# Building a binder against a greasy groove with charged edges

The target is a YbaB/EbfC family DNA-binding protein from Mycobacteriales, and the binder is an 81-residue minibinder. The site poses a mixed problem: much of it is nonpolar and wants to be covered, but charged side chains and exposed strand backbone lie close by. A good binder must fill the greasy parts without burying a charge that has no partner.

No laboratory measurement supports what follows: the structures and the outcomes alike are computed predictions.

Target sequence: MTEPAHFAGAAVSRSGLISVETTETGLPLSISVDPSELGRDPEQLARDIVRLCRQAANRAKLMRRAALTEVGVGEDIMKRLGLPTADAVALQEAAEEDEIGYDPGSWLRTAYE

Starting binder: MSELIKALREFLERLAESDDDREVFEEIEEEIQSADMSEEEYEDLKAFLNVLANLAKKFDSREELLKILKALIDLLAEQQQ

On the target, a loop (E24 to P28) leads into a strand (L29 to V33). Beside them, helical residues L38, P42, L45, A46, I49, V50, C53 and A57 offer mostly nonpolar surface, with E43, R54 and K61 adding charge. The binder met this site with its helices 3 and 4. The parent is the best design so far, and each mutant was compared with it.

## 1. F48Y, L55I, L72M, Q79Y

On binder helix 3, F48 packed against the target's L27 and P28, and L55 lightly touched V33. On helix 4, L72 brushed I49 and V50, while Q79 grazed V50, C53 and R54. The four substitutions together were predicted to strongly diminish binding, so the parent stayed. The mutant had no reliable predicted placement on the target, and so no contacts that could explain the loss.

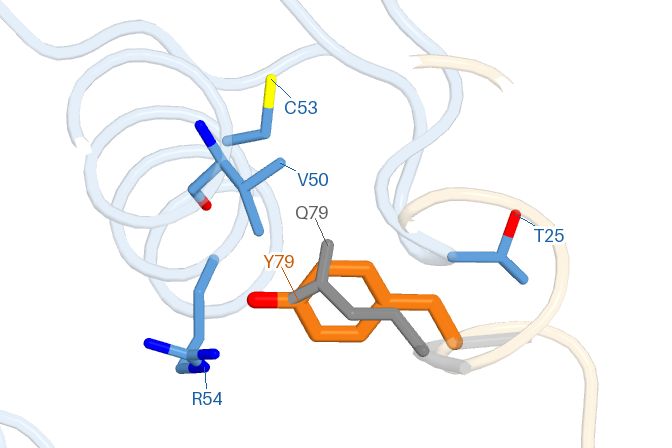
Q79Y laid onto the parent's pose near the target's T25, V50, C53 and R54, with the old side chain gray, the new one orange and the target blue. These views use one predicted model apiece and draw its polar contacts as dashes; the text goes by what most predictions agree on, which may be fewer bonds.

## 2. A47D, F59G

A47, on helix 3, sat against the target's L29. F59, in the loop after that helix, covered L38 and L45. This mutant was computed to be highly unfavorable, and the parent was kept. The model could not settle the binder on the site. A likely reason is the loss of nonpolar cover, since one substitution added a charge and the other deleted a ring.

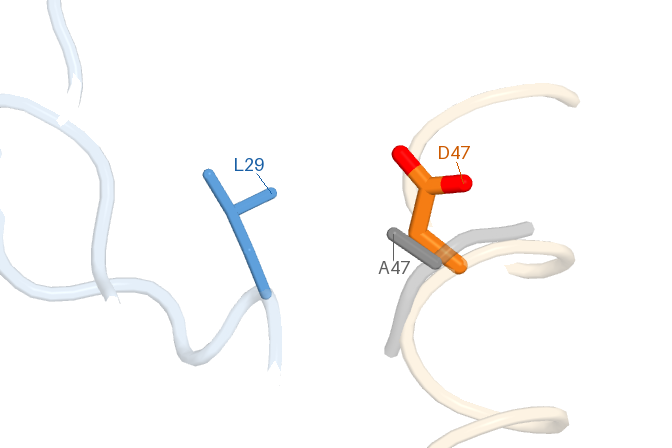
A47D beside the target's L29.

## 3. D44F, V51Y, L76F, Q79F

D44 hydrogen-bonded to the target's H6. V51 packed along P28, L29, S30 and I31, L76 covered P28, and Q79 lightly touched V50, C53 and R54. With all four changed to aromatics, the mutant underperformed the parent badly in silico and was dropped. No dependable docked arrangement emerged. Four bulky rings may have crowded the site, though their shares cannot be separated.

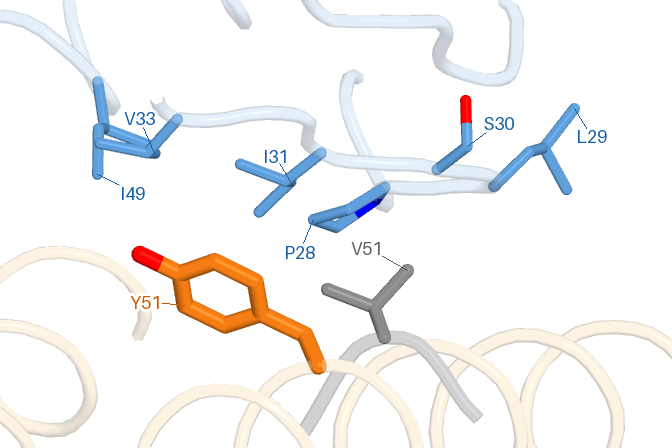
V51Y near the target's P28, L29, S30, I31, V33 and I49.

## 4. F59A, I68H

F59 again covered the target's L38 and L45, and I68, on helix 4, packed against P42 and L45. The pair was predicted to severely impair binding, and the parent remained. The predicted complex lost its definition. Both substitutions removed nonpolar surface from a nonpolar patch, which plausibly hurt.

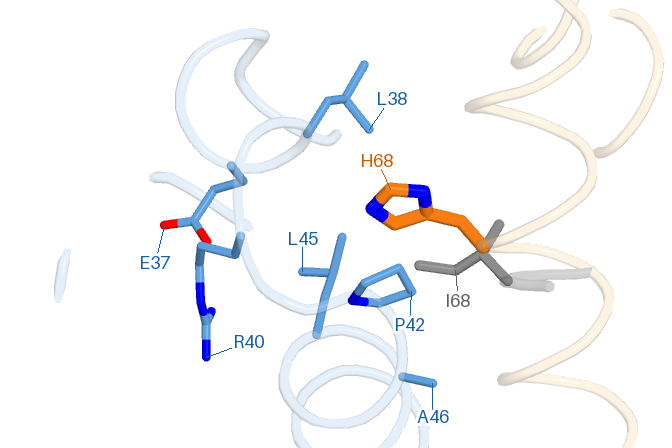
I68H near the target's E37, L38, R40, P42, L45 and A46.

## 5. E64D, L76S

E64 rested on the target's P42, and L76 on P28. Binding was predicted to be essentially unchanged, so the parent was retained. D64 kept its place on P42, while S76 hydrogen-bonded to T25. Elsewhere, L8 gained contact with L27, and L72 with P28 and C53, while L75 lost V50. These gains may have offset the leucine's lost packing.

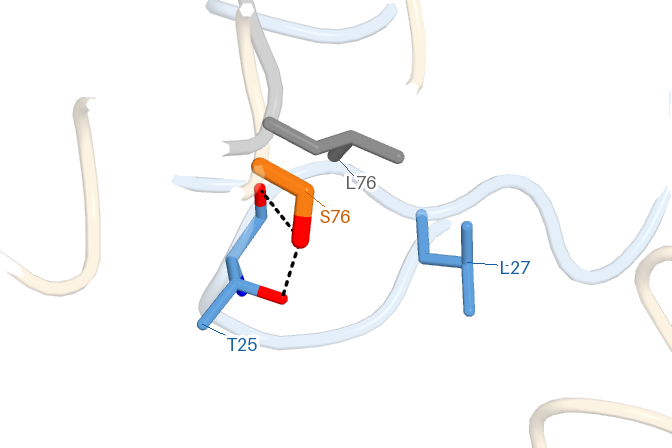
L76S near the target's T25 and L27, with the old binder laid onto the new pose.

## 6. D44F, F59I

D44 supplied the hydrogen bond to the target's H6, and F59 the cover over L38 and L45. In silico, this mutant fell far short of the parent, which was kept. No trustworthy binding pose was predicted. Phenylalanine's side chain cannot replace aspartate's hydrogen bond, a possible cost here as in mutant 3, but F59I changed at the same time.

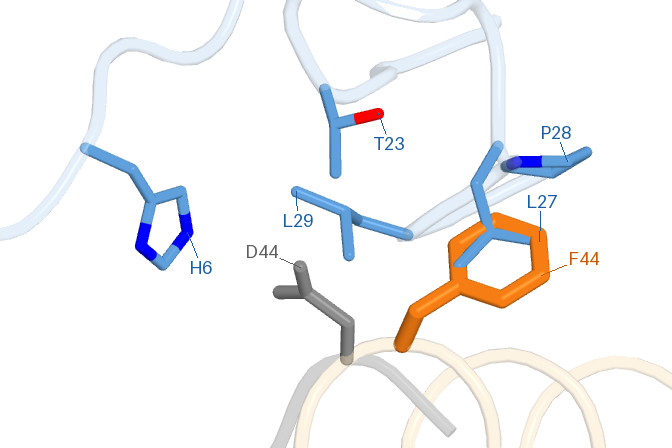
D44F laid onto the parent's pose near the target's H6, T23, L27, P28 and L29.

## 7. A47D, K58A, I68V, L72F

A47 packed on the target's L29, K58 on L38, and I68 on P42 and L45, while L72 touched I49 and V50 lightly. The combination was computed to be strongly unfavorable and was not carried forward. The binder's position on the target became uncertain. As in mutant 2, A47D set a negative charge near greasy L29, which may have contributed.

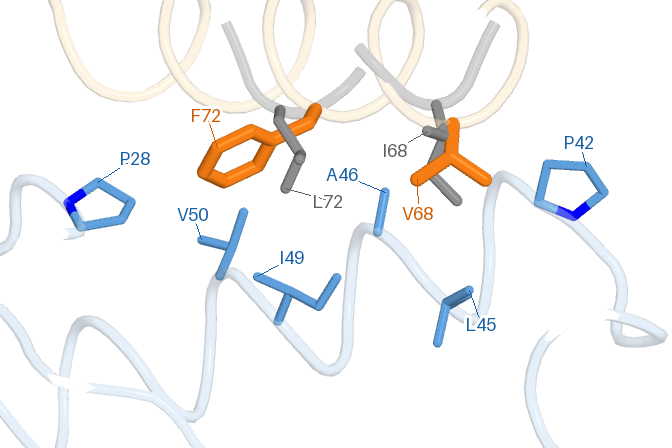
L72F and I68V near the target's P28, P42, L45, A46, I49 and V50.

## 8. K58Q, E64T, I68V, Q79M

K58 packed on the target's L38, E64 on P42, and I68 on P42 and L45, while Q79 only grazed V50, C53 and R54. This mutant was predicted to boost binding by a large margin, and all four substitutions entered the new parent.

M79 packed on T25 and A57, V68 on A46 and I49, and T64 still on P42; Q58 touched V33 and L38 lightly. D44 gained L27, and K67 gained P42 and E43. The nonpolar methionine probably suited its surroundings better than glutamine, but no variant isolated it.

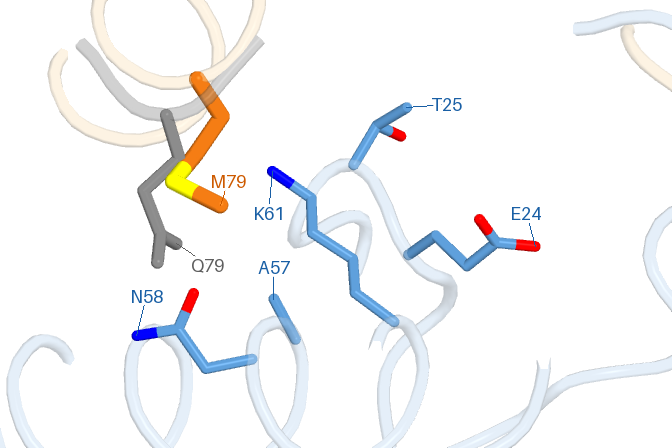
Q79M near the target's E24, T25, A57, N58 and K61, with the old binder laid onto the new pose.

## 9. E40R, E63I, L72A, L75I

In the new parent, E40 and E63 made only slight contact, with the target's A5 and P42. L72 packed on P28 and I31, and L75 on V50, C53 and R54. Together the substitutions were predicted to greatly diminish binding, and the parent stood. The complex could no longer be modelled with assurance. L72A gave up nonpolar surface, one possible cost among four changes.

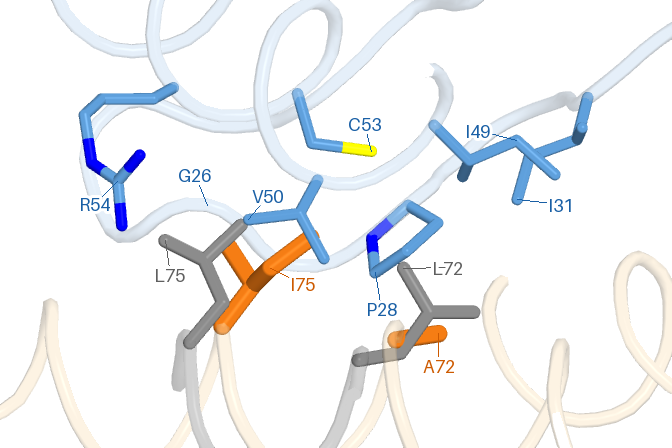
L75I and L72A near the target's G26, P28, I31, I49, V50, C53 and R54.

## 10. L72E, L75F

The same two leucines changed here, L72 from its place on the target's P28 and I31, and L75 from V50, C53 and R54. The result was computed to be neutral, and the parent did not change. E72 kept only light contacts, with P28, I49, V50 and C53. F75 held its old partners and added G26, while V51 lost S30 and F59 lost L45. The larger ring may have balanced the weaker contact at 72.

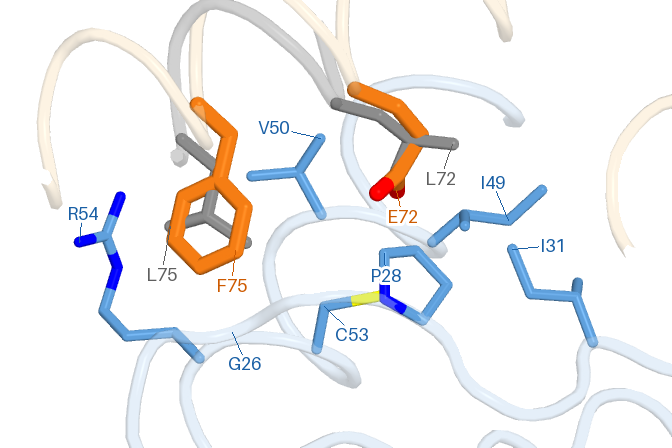
L75F and L72E near the target's G26, P28, I31, I49, V50, C53 and R54.

## 11. V51D, L76I, E78R, M79R

V51 packed along the target's P28, L29, S30 and I31, L76 on G26 and L27, and M79 on T25 and A57, while E78 formed a salt bridge with R54. The mutant was predicted to impair binding severely, and the parent was retained. Its predicted placement was unreliable. E78R likely replaced attraction to R54 with repulsion, though three other changes came with it.

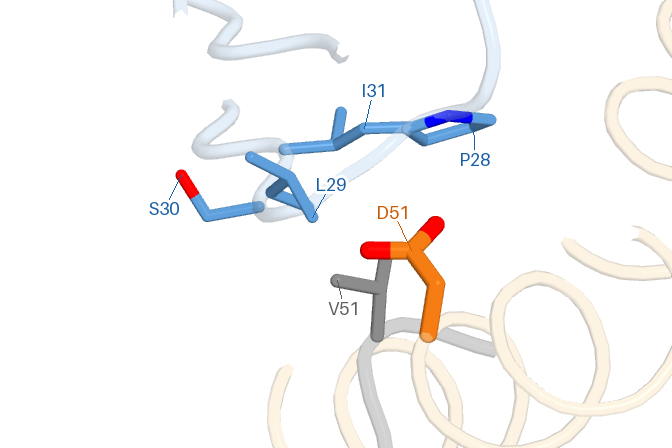
V51D near the target's P28, L29, S30 and I31.

## 12. E40K, V68A

E40 lightly touched the target's A5, and V68 packed on A46 and I49. This pair underperformed by a wide margin in silico, leaving the parent in place. K40 now packed on H6, and A68 on P42. A71 gained E43, L72 gained I49 and L75 gained R47, but K67 lost E43, L72 lost P28 and L75 lost C53. Alanine's smaller side chain may have left A46 and I49 poorly covered.

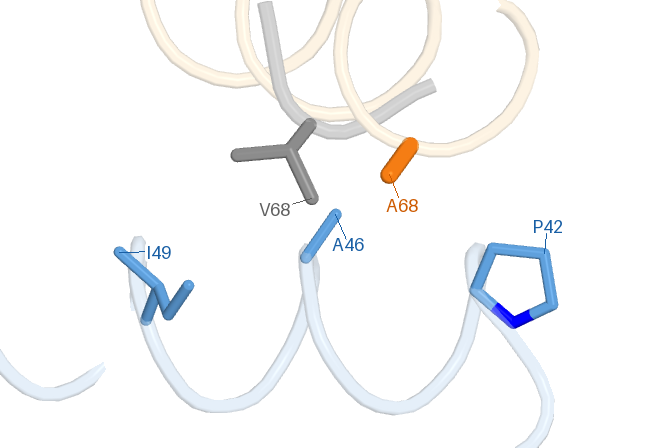
V68A near the target's P42, A46 and I49.

## 13. V51T, L75F

V51 lined the target's P28, L29, S30 and I31, and L75 packed on V50, C53 and R54. The two substitutions were predicted to improve binding clearly, and both were carried into the new parent.

T51 hydrogen-bonded to the backbone of L29 while packing on S30 and I31, and F75 again reached G26. D44 moved from L27 to T23 and L29, K67 lost P42, and L72 lost P28. Threonine's ability to hydrogen-bond with strand backbone may have helped; L75F had also appeared in the neutral mutant 10, so its share is unclear.

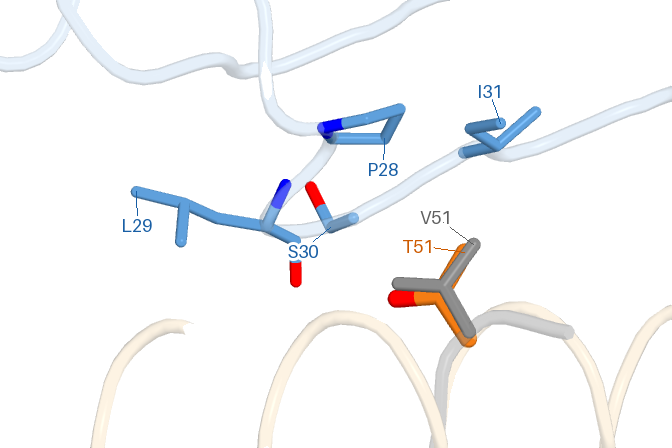
V51T near the target's P28, L29, S30 and I31.

## 14. D44N, A71G, L72F, M79R

D44 hydrogen-bonded to the target's H6 and packed on H6, T23 and L29. A71 lightly touched A46 and V50, L72 made slight contact with P28, I31, I49, V50 and C53, and M79 packed on T25. The set was computed to be highly unfavorable, and the parent was kept. No firm interface was predicted. M79R put a charge in place of a nonpolar side chain, as in mutant 11, and may have contributed both times.

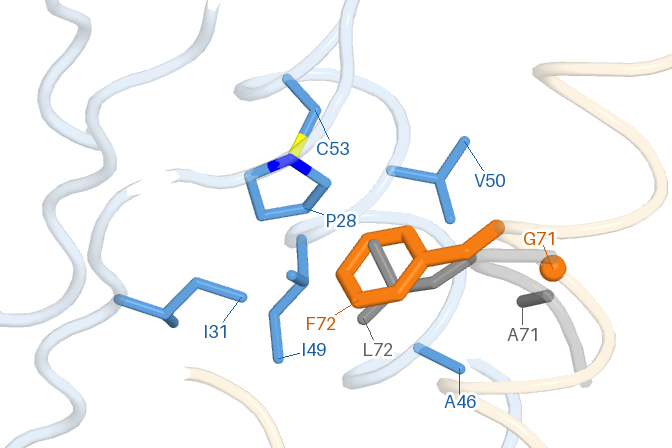
L72F and A71G near the target's P28, I31, A46, I49, V50 and C53.

## 15. L45G, T51Y

L45 barely reached the target's L27, while T51 hydrogen-bonded to the backbone of L29 and packed on S30 and I31. Binding was predicted to fall sharply, so the parent remained. Y51 still packed on S30 and I31 and hydrogen-bonded to the backbone of I31; G45 touched nothing. D44 exchanged T23 and L29 for L27, A47 lost L29, K67 gained P42 and L72 gained I31. Glycine tends to loosen a helix, which could explain part of the loss.

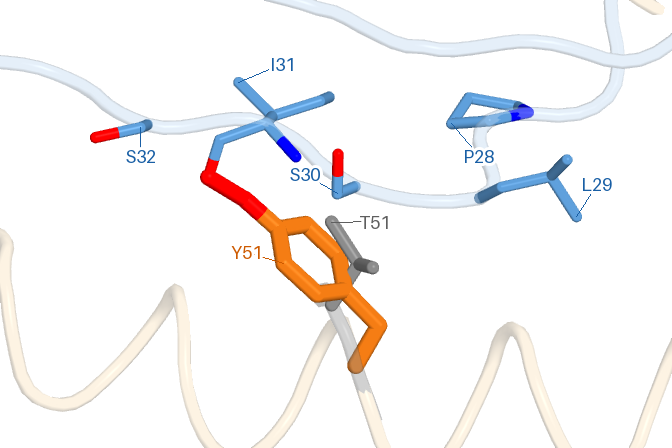
T51Y near the target's P28, L29, S30, I31 and S32.

## 16. S38T, L76Q

S38, in a loop, had no lasting contact with the target, while L76 packed on G26 and L27. The mutant was predicted to diminish binding plainly, though not drastically, and the parent stayed. T38 also made no contact. Q76 hydrogen-bonded to the backbone of G26 and kept L27, and L72 gained I31. The polar side chain may have suited L27 less well than leucine did, despite its new hydrogen bond.

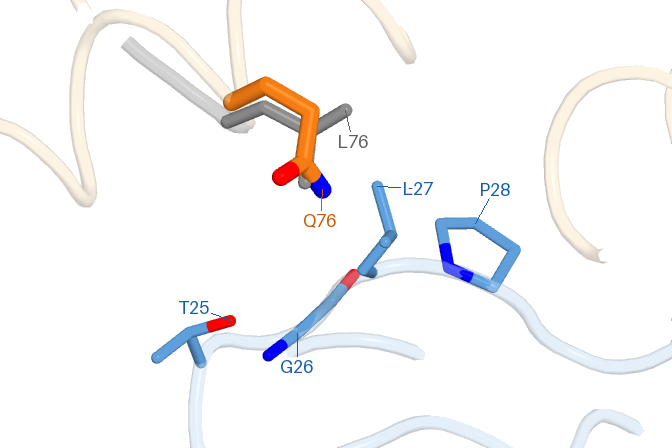
L76Q near the target's T25, G26, L27 and P28.

## 17. L45G, A71I, L76K, M79Q

L45 lightly touched the target's L27, A71 made slight contact with A46 and V50, L76 packed on G26 and L27, and M79 on T25. In silico, the four together underperformed heavily, and none was kept.

I71 packed on A46 and V50, but K76 and Q79 only skimmed L27 and T25, and G45 touched nothing. T51 gained P28 and a hydrogen bond to its backbone, and Q58 one to the backbone of I31. D44 lost T23 and L29, and A47 lost L29. Swapping leucine for charged lysine probably weakened the nonpolar packing.

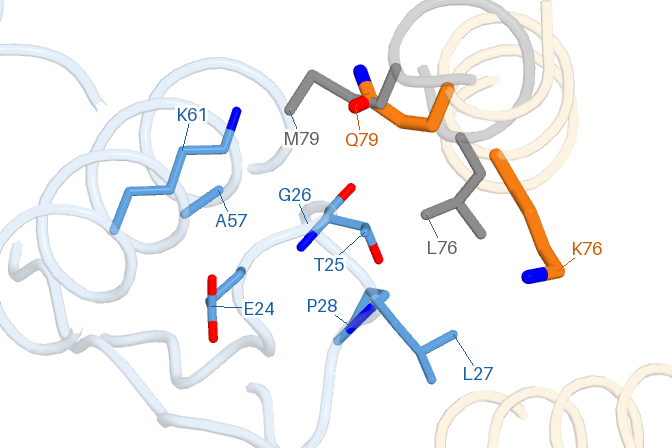
M79Q and L76K near the target's E24, T25, G26, L27, P28, A57 and K61.

## 18. E10R, L52A

Neither E10, on helix 1, nor L52, on helix 3, touched the target. The pair was nevertheless predicted to improve binding clearly, and both substitutions joined the new parent.

R10 and A52 made no target contacts either. D44 gained L27 but lost T23 and L29, A47 lost L29, and T51 gained P28 along with a hydrogen bond to its backbone. Much the same shift accompanied the poor result of mutant 17, so the contacts do not explain this gain.

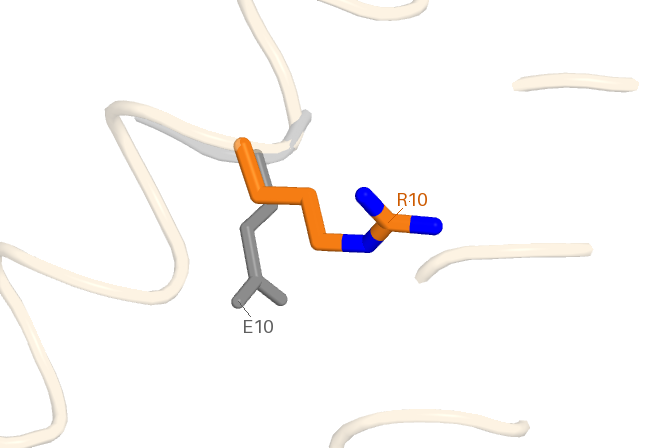
E10R, with no target residue close enough to be drawn.

## 19. A71Q, L72R

A71 lightly touched the target's A46 and V50, and L72 packed on I31. The mutant was predicted to impair binding severely, and the parent was retained. The modelled complex was not dependable. A positive charge at 72, on the side of the site that carries R47 and R54, may be less acceptable than the negative one tolerated in mutant 10, but A71Q was also present.

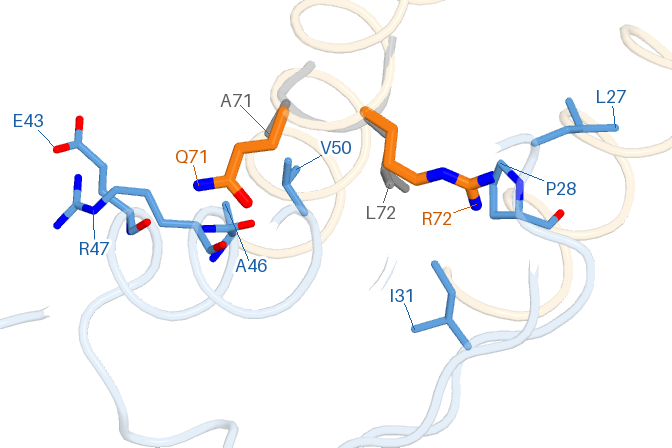
L72R and A71Q laid onto the parent's pose near the target's L27, P28, I31, E43, A46, R47 and V50.

## The best design

The best design was the parent left by mutant 18, which carried E10R, V51T, L52A, K58Q, E64T, I68V, L75F and Q79M. It was predicted to bind far better than the starting design.

Final binder: MSELIKALRRFLERLAESDDDREVFEEIEEEIQSADMSEEEYEDLKAFLNTAANLAKQFDSRETLLKVLKALIDFLAEMQQ

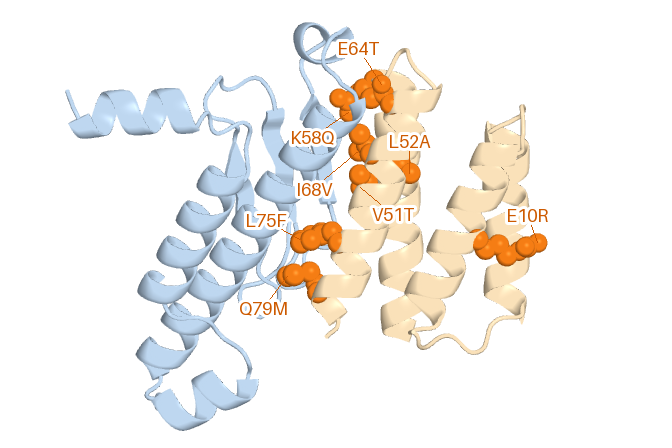
The whole final complex, with the target pale blue, the binder pale orange and the side chains that differ from the start shown as orange spheres.

## What this target wants from a binder

The predictions favored nonpolar side chains along helix 4. L72 met the target's I31, F75 covered G26, V50, C53 and R54, L76 covered G26, L27 and P28, and V68 sat on A46 and I49. M79 packed on T25; aromatic, arginine and glutamine replacements at 79 appeared only in losing sets. At 76, serine was neutral and glutamine was in a weaker pair, so leucine looks the safer choice. Position 72 tolerated glutamate once, alongside L75F.

Along the strand, the predictions favored a small side chain that can hydrogen-bond. T51 did so with the backbone of P28, and Q58 with the backbone of I31 and V33. Tyrosine and aspartate at 51 came only with losses. F59 covered V33 and L38, and every replacement tried there sat in a losing set.

Charge was favored where it had a partner: E78 with R54, and K67 with E43. The predictions advise against a charge at 47, glycine at 45, and phenylalanine or asparagine at 44. Most of these changes came in groups, so each is a lead to test alone. The gain from E10R and L52A is a reminder that residues far from the interface can matter too.